# Recognizing a strand edge and its flanking arginines in an Asp23/Gls24 protein

An arginine projects from a helix beside an exposed β-strand, offering a partner both a positive charge and a long hydrocarbon stem. It marks the site studied here on the target, an Asp23/Gls24 family envelope stress response protein from Actinomycetes.

Target sequence: MLLDDDGAADTVAGIARAVPGVTGLHTGMFGEVATYLPGRSVPGVRITDDRIDVHISVAAGTAVRGTAAAVRAAVGAEFPGTDVDVTVEDVTSPQVPDIDSETDQLEEDR

Starting minibinder, 71 residues: SNIYLKILDKKRFEKLGLKKEAEKQEELEEEAEDVLENVKDEEERKKKLAEINKEFEELEKILEEAEAAAA

Co-folded model of the target and the binder:
């Protein structure tokens, strides 16, 4: 798949989400990290020249360095000859406050 | 929790002979991971990560300036 293909950003996002430990893609504080396409956007992926920027969130307790390296390697395998920068913006709990089970896991209101 | 660790592709440094800078980034990655694992106080952890991120930003600036000079 070529880097300037409309599907490239979707492919990068799918690869990153599939890496164990990745909980999602992050658009940055102001939504500034995304690929904008006709009528839609791909959050957390920015492609410029021969470079791919991926901004991710990772699960609490995840080896952050290893997860970022896995994302870089997996994306680089699909797009040989590109440089892949990975930014870890957030660490998220799998049992966040808007899910019922956070009350029986740890006392979140303590 | 909110963190911000910009891990630039090591190949970017290596293409320009910036091997010491690539090694510094690896050290900062280890330092950040140690802070996340071992610093329990959230305010102290955020402060330490902010200082580490300042060093990541300095490496990014060095790399981008070297890339621009090579272009």
């Amino acid at each position: 798949m070529l880097l300037d293909d409309d599907g490239a950003a979707d492919t990068v996002a799918g690869i990153a989400r599939a890496v164990p430990g990745v909980t999602g893609l992050h658009t940055g504080m102001f939504g500034e990290v995304a690929t904008y396409l006709p009528g839609r956007s791909v959050p957390g992926v920015r492609i410029t020249d021969d470079r791919i920027d991926v901004h991710i969130s990772v699960a609490a307790g995840t080896a952050v360095r290893g997860t970022a390296a896995a994302v870089r390697a997996a994306v680089g395998a699909e797009f040989p000859g590109t440089d892949v920068d990975v930014t870890v913006e957030d660490v998220t709990s799998p049992q966040v406050p808007d899910i019922d089970s956070e009350t029986d896991q740890l006392e979140e209101d303590r | 929790s909110n963190i911000y660790l910009k891990i630039l592709d090591k190949k970017r440094f290596e293409k320009l002979g910036l091997k010491k800078e690539a090694e510094k980034q690896e050290e900062l990655e280890e330092e950040a991971e140690d802070v996340l694992e071992n610093v329990k106080d959230e305010e102290e952890r955020k402060k330490k990560l902010a200082e580490i991120n300042k060093e990541f930003e300095e490496l990014e600036k060095i790399l981008e300036e070297a890339e621009a000079a090579a272009a």

All structures and binding effects described here are model predictions, not experimental observations.

The binder pairs a short strand with the backbone of target Val86 and Val88. Glutamates on its second helix surround the arginine, target Arg65, while basic residues on its first helix meet target Asp83 and Asp85. Each design applies one or more swaps to the incumbent, the best design so far.

## The paired strands and the second helix

With binder Glu31 to Lys, the design is predicted to be a stronger binder than the starting sequence, and it becomes the incumbent. Neither side chain at this second-helix position keeps contact with the target. Elsewhere, binder Leu5 settles against target Val64, Arg65 and Val88, while binder Glu33 loses its hydrogen bonds to the target backbone. Any benefit seems indirect, perhaps arising because the target is acidic overall.

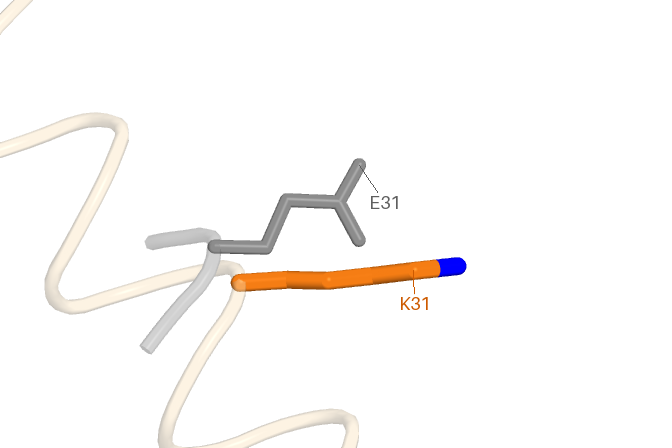
Binder Glu31 to Lys, with the old side chain gray and the new one orange; target residues, blue in other close-ups, are too distant to appear. Here and below, any dashes link polar atoms that lie close in one sampled model; the discussion ignores those that don't recur across predictions.

Binder Leu8 to Pro, set against the incumbent, is computed to be far worse and is dropped. Leucine, in the loop after the binder's strand, rests against target Asp85. With proline, the model finds no reliable placement for the binder, so there are no new contacts to explain the loss.

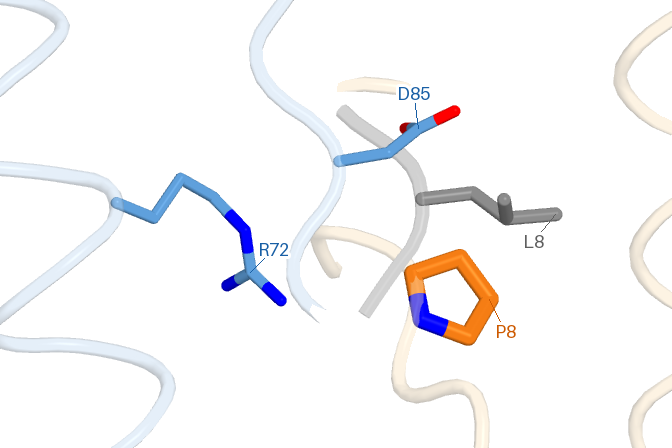
Binder Leu8 to Pro, with target Arg72 and Asp85.

In the modelled complex, the design combining binder Tyr4 to Glu, Leu5 to Val and Glu67 to Asp is predicted to bind far less favorably than the incumbent. Backbone bonds to target Val88 survive, but side-chain contacts fall away. Position 4 trades packing along target residues 88 to 91 for a negative charge near target Glu89. Valine loses leucine's packing, and the shorter acid on the third helix loses the salt bridge to target Arg51. The blame cannot be assigned to any one swap.

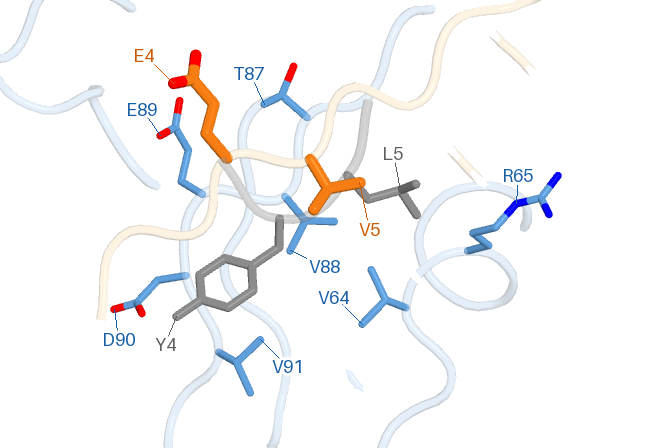
Binder Tyr4 to Glu and Leu5 to Val, with target Val64, Arg65 and Thr87 through Val91.

The prediction for binder Glu29 to Asp is a large loss. Both acids lie against target Arg65 and form a salt bridge with it, so their own contacts do not explain the result. Nearby on the second helix, binder Glu33 exchanges its salt bridge with that arginine for a hydrogen bond to its backbone. The shorter side chain may disturb how the acids share their partner.

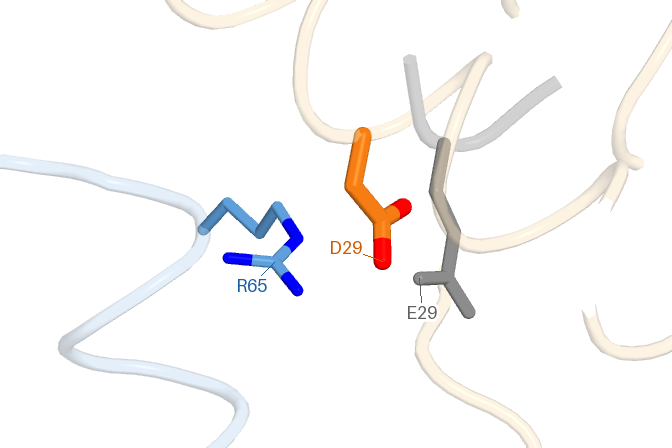
Binder Glu29 to Asp, with target Arg65.

With Leu5 to Ile, the binder is expected to hold the target much less avidly. This strand residue keeps its backbone bond to target Val88 but stops packing against target Val64, Arg65 and Val88, just as valine did. Since isoleucine matches leucine in size, shape is the likely issue: branching next to the backbone seems to suit this patch poorly.

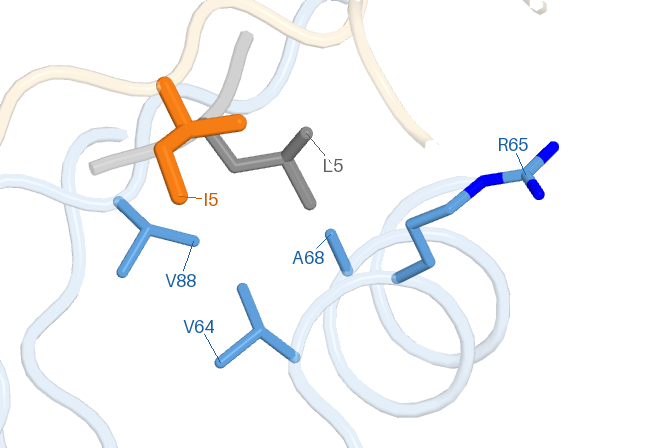
Binder Leu5 to Ile, with target Val64, Arg65, Ala68 and Val88.

## The loop by target Arg72 and the surrounding helices

Together, binder Ile7 to Met, Leu8 to Pro and Lys10 to Pro are predicted to favor complex formation, and all three enter the incumbent. At the end of the strand, isoleucine touches target Ala68 and Ala69, whereas methionine lies against target Arg65 and Ala68. The binder backbone at positions 7 and 8 now hydrogen-bonds to target Arg72, and Pro10, opening the binder's first helix, leans on that arginine where lysine had no lasting contact. Binder Asp9 gives up its salt bridge to it.

The prolines may stiffen the turn in a shape that presents backbone carbonyls to the arginine. No swap earns the credit alone, but the effect of proline at position 8 evidently depends on its neighbors.

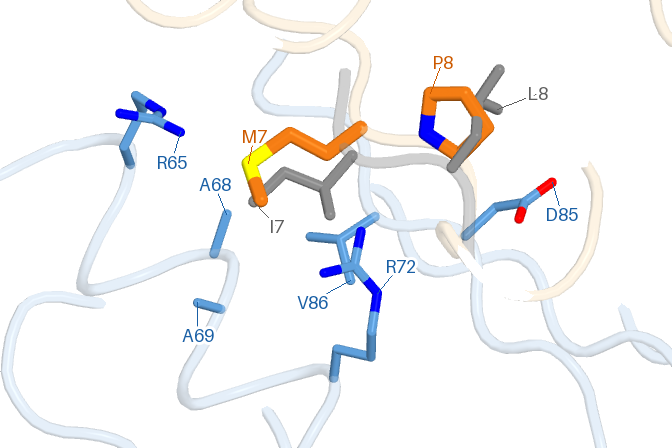
Binder Ile7 to Met and Leu8 to Pro, with target Arg65, Ala68, Ala69, Arg72, Asp85 and Val86.

As a variant of the incumbent, Phe13 to Tyr is modelled as a roughly equally effective binder and is not kept. Neither ring on the binder's first helix engages the target steadily, so the added hydroxyl finds no partner there.

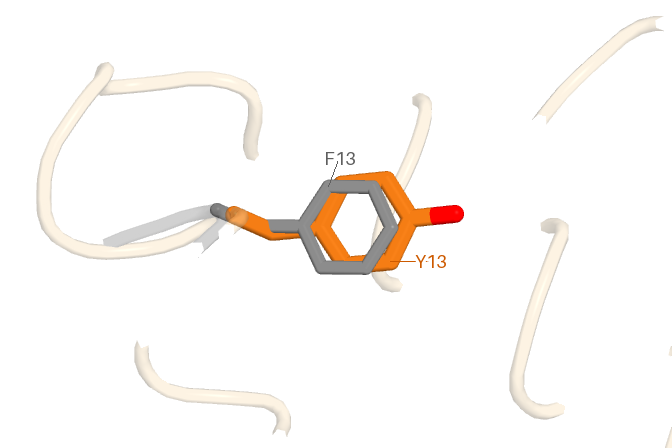
Binder Phe13 to Tyr, with no target residue near enough to draw.

Binder Glu27 to Lys is computed to be about equivalent to the incumbent, which stays. This second-helix position has no lasting target contact with either charge, although binder Glu30 loses its salt bridge to target Arg65. Added positive charge is thus no general recipe, whatever happened at position 31.

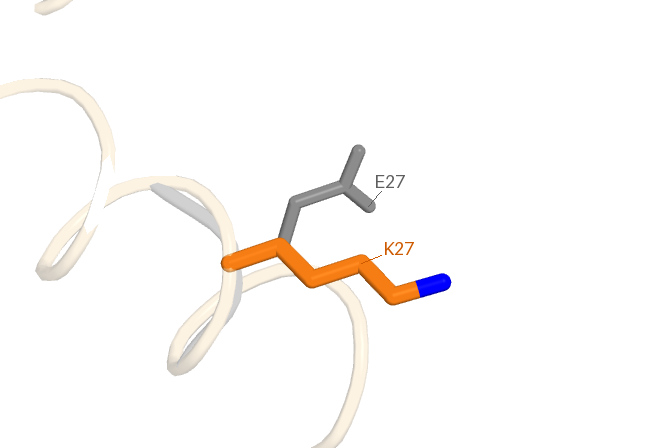
Binder Glu27 to Lys, with no target residue in range.

In simulations of the complex, the binder with Asp9 to Trp is computed to bind far less favorably than the incumbent. The loop aspartate fits against target Arg72, Asp83 and Val84 and hydrogen-bonds to the Val84 backbone. Tryptophan keeps only the Arg72 packing and a main-chain bond to target Asp85, while binder Pro8 and Lys11 lose hydrogen bonds to target Arg72 and Thr82, respectively. A compact hydrogen-bond acceptor seems to suit this spot, despite the like charge of target Asp83.

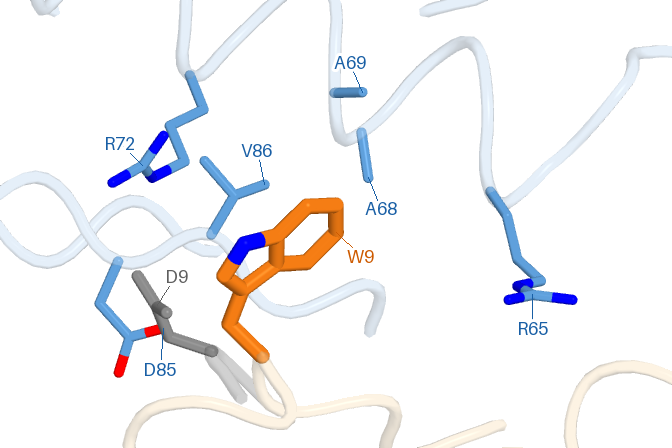
Binder Asp9 to Trp, the old binder overlaid on the new pose, with target Arg65, Ala68, Ala69, Arg72, Asp85 and Val86.

For binder Phe56 to Met, the predicted result is a gain, and the swap is carried forward. Neither residue, on the third helix, makes steady contact with the target. Binder Met7 gains packing against target Val88, while binder Pro8 loses its bond to target Arg72 and binder Glu29 its salt bridge to target Arg65. A flexible side chain may let the binder settle differently, but the contacts offer no clear explanation.

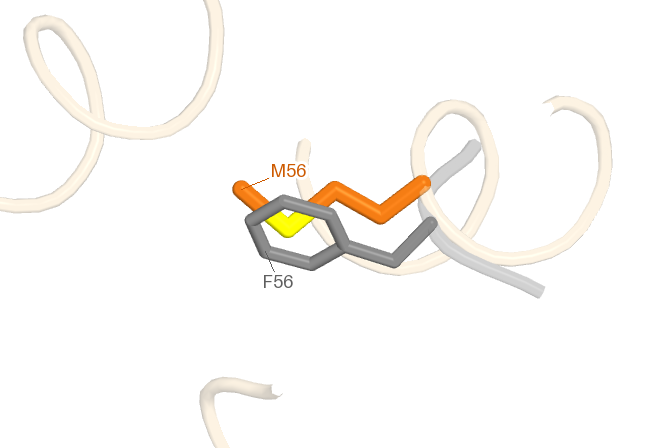
Binder Phe56 to Met, with no target residue close enough to show.

## The charged patch around target Arg51 and the periphery

With Glu67 to Arg, the binder is expected to grip the target far less avidly. Glutamate pairs with target Arg51, whereas arginine pairs with neighboring target Asp50. Neither this new bridge nor a restored one between binder Glu29 and target Arg65 compensates. The acid may be valuable because it offsets the positive charge where binder Arg12 approaches target Arg51.

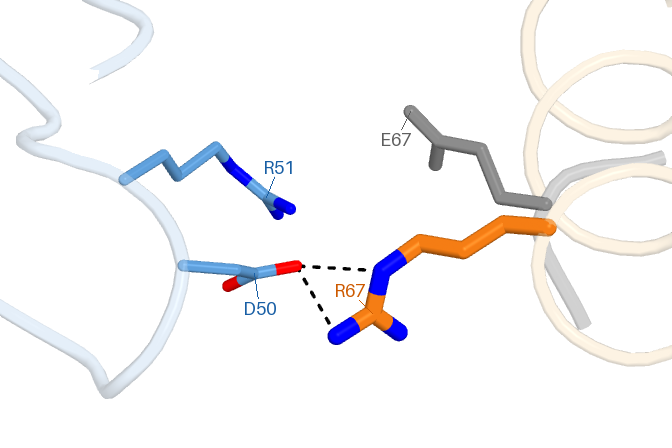
Binder Glu67 to Arg, with target Asp50 and Arg51.

Binder Phe13 to Tyr, now in the Met56 background, likely leaves complex formation about unaffected, according to the model. Again neither ring holds a target contact, and phenylalanine stays.

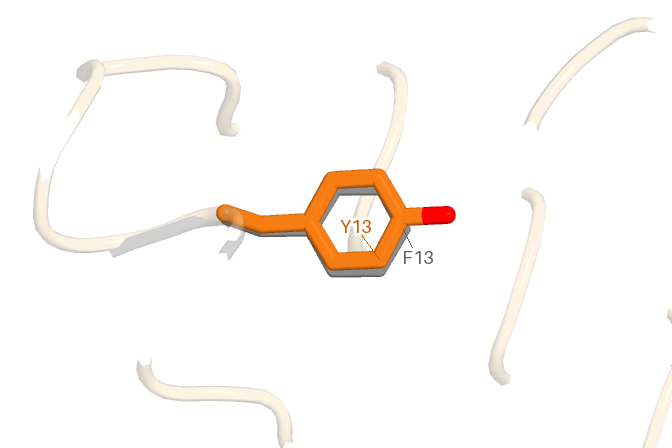
Binder Phe13 to Tyr, with no target residue within drawing distance.

The Arg12 to Ala variant is predicted to be a weaker binder than the incumbent. From the binder's first helix, arginine stretches across target Arg51, Asp83 and Asp85 and forms a salt bridge with Asp85. Alanine only grazes the first two. The lost packing and charge pairing apparently outweigh any relief from repulsion by target Arg51.

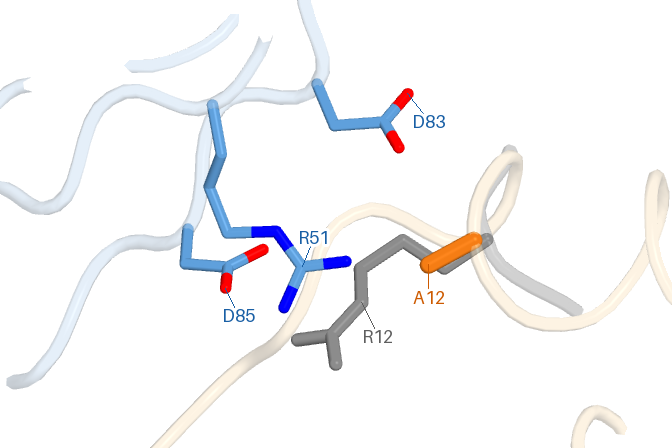
Binder Arg12 to Ala, with target Arg51, Asp83 and Asp85.

Binder Asp34 to Glu comes out about level with the incumbent in the calculations and is not adopted. The swap lengthens a second-helix acid that has no persistent target contact in either form. Binder Glu67 comes near the like charge of target Asp83, without evident cost.

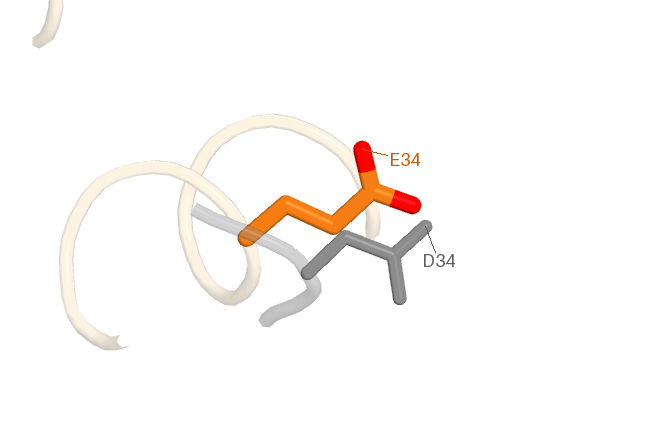
Binder Asp34 to Glu, with no target residue close enough to appear.

## The junction of strand and loop

With Pro8 to Gln, the binder is predicted to bind less favorably than the incumbent. Proline only brushes target Arg72 and Asp85. Glutamine rests against Asp85, but binder Met7 loses its packing with target Val88. In this background, proline may contribute more by shaping the loop than by touching the target.

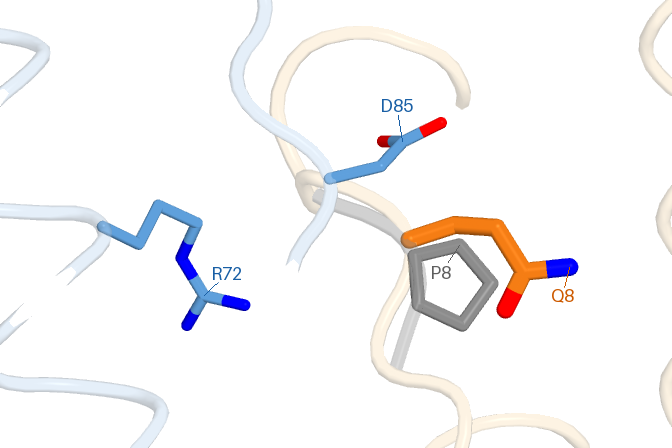
Binder Pro8 to Gln, with target Arg72 and Asp85.

The computed verdict on binder Met7 to Phe is a loss. The ring retains methionine's backbone bonds and its packing against target Arg65, Ala68 and Val88, and it adds target Val64 and Val86. These contacts do not account for the decline, though a rigid ring may fit less comfortably than a flexible chain.

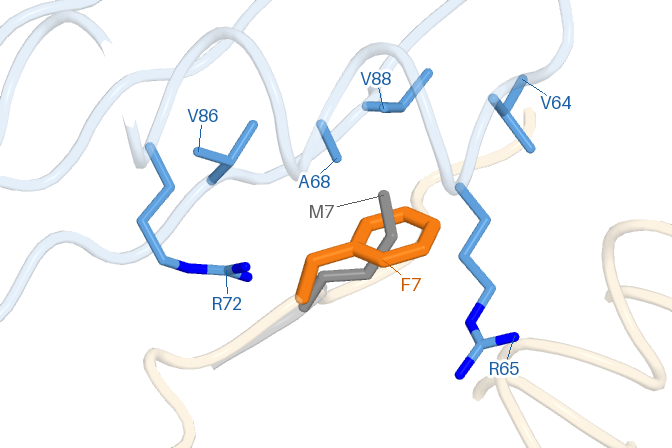
Binder Met7 to Phe, with target Val64, Arg65, Ala68, Arg72, Val86 and Val88.

## The interface as a whole

The best design carries Ile7 to Met, Leu8 to Pro, Lys10 to Pro, Glu31 to Lys and Phe56 to Met. It is predicted to bind far better than the starting design, and its interface is modelled with confidence.

Final sequence: SNIYLKMPDPKRFEKLGLKKEAEKQEELEEKAEDVLENVKDEEERKKKLAEINKEMEELEKILEEAEAAAA

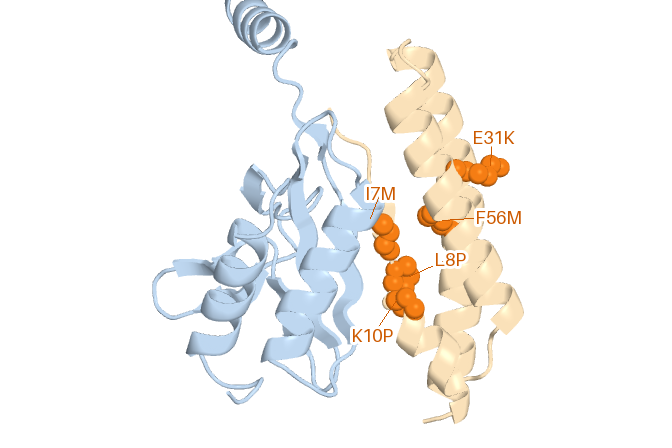
The final complex, with the target pale blue, the binder pale orange and side chains that differ from the start as orange spheres.

The predictions favor a binder that pairs its backbone with target Val86 and Val88 and covers the adjoining helix with well-shaped nonpolar side chains. That means leucine rather than a β-branched residue at binder position 5, and methionine rather than phenylalanine at 7. Binder Tyr4 adds packing along the strand, though it is never varied alone. Beside target Arg72, the predictions favor binder Pro8 and Pro10 in company with Met7, and a small acid at 9. Proline at 8 on its own and tryptophan at 9 are best avoided.

Around this center, the favored charges have both the sign and the reach to meet their partners: second-helix glutamates, including binder Glu29, around target Arg65; binder Arg12 at target Asp85; and binder Glu67 at target Arg51. Shortening or reversing them fares poorly in the designs tried. Binder Lys31 and Met56 are also favored, although neither makes steady contact with the target.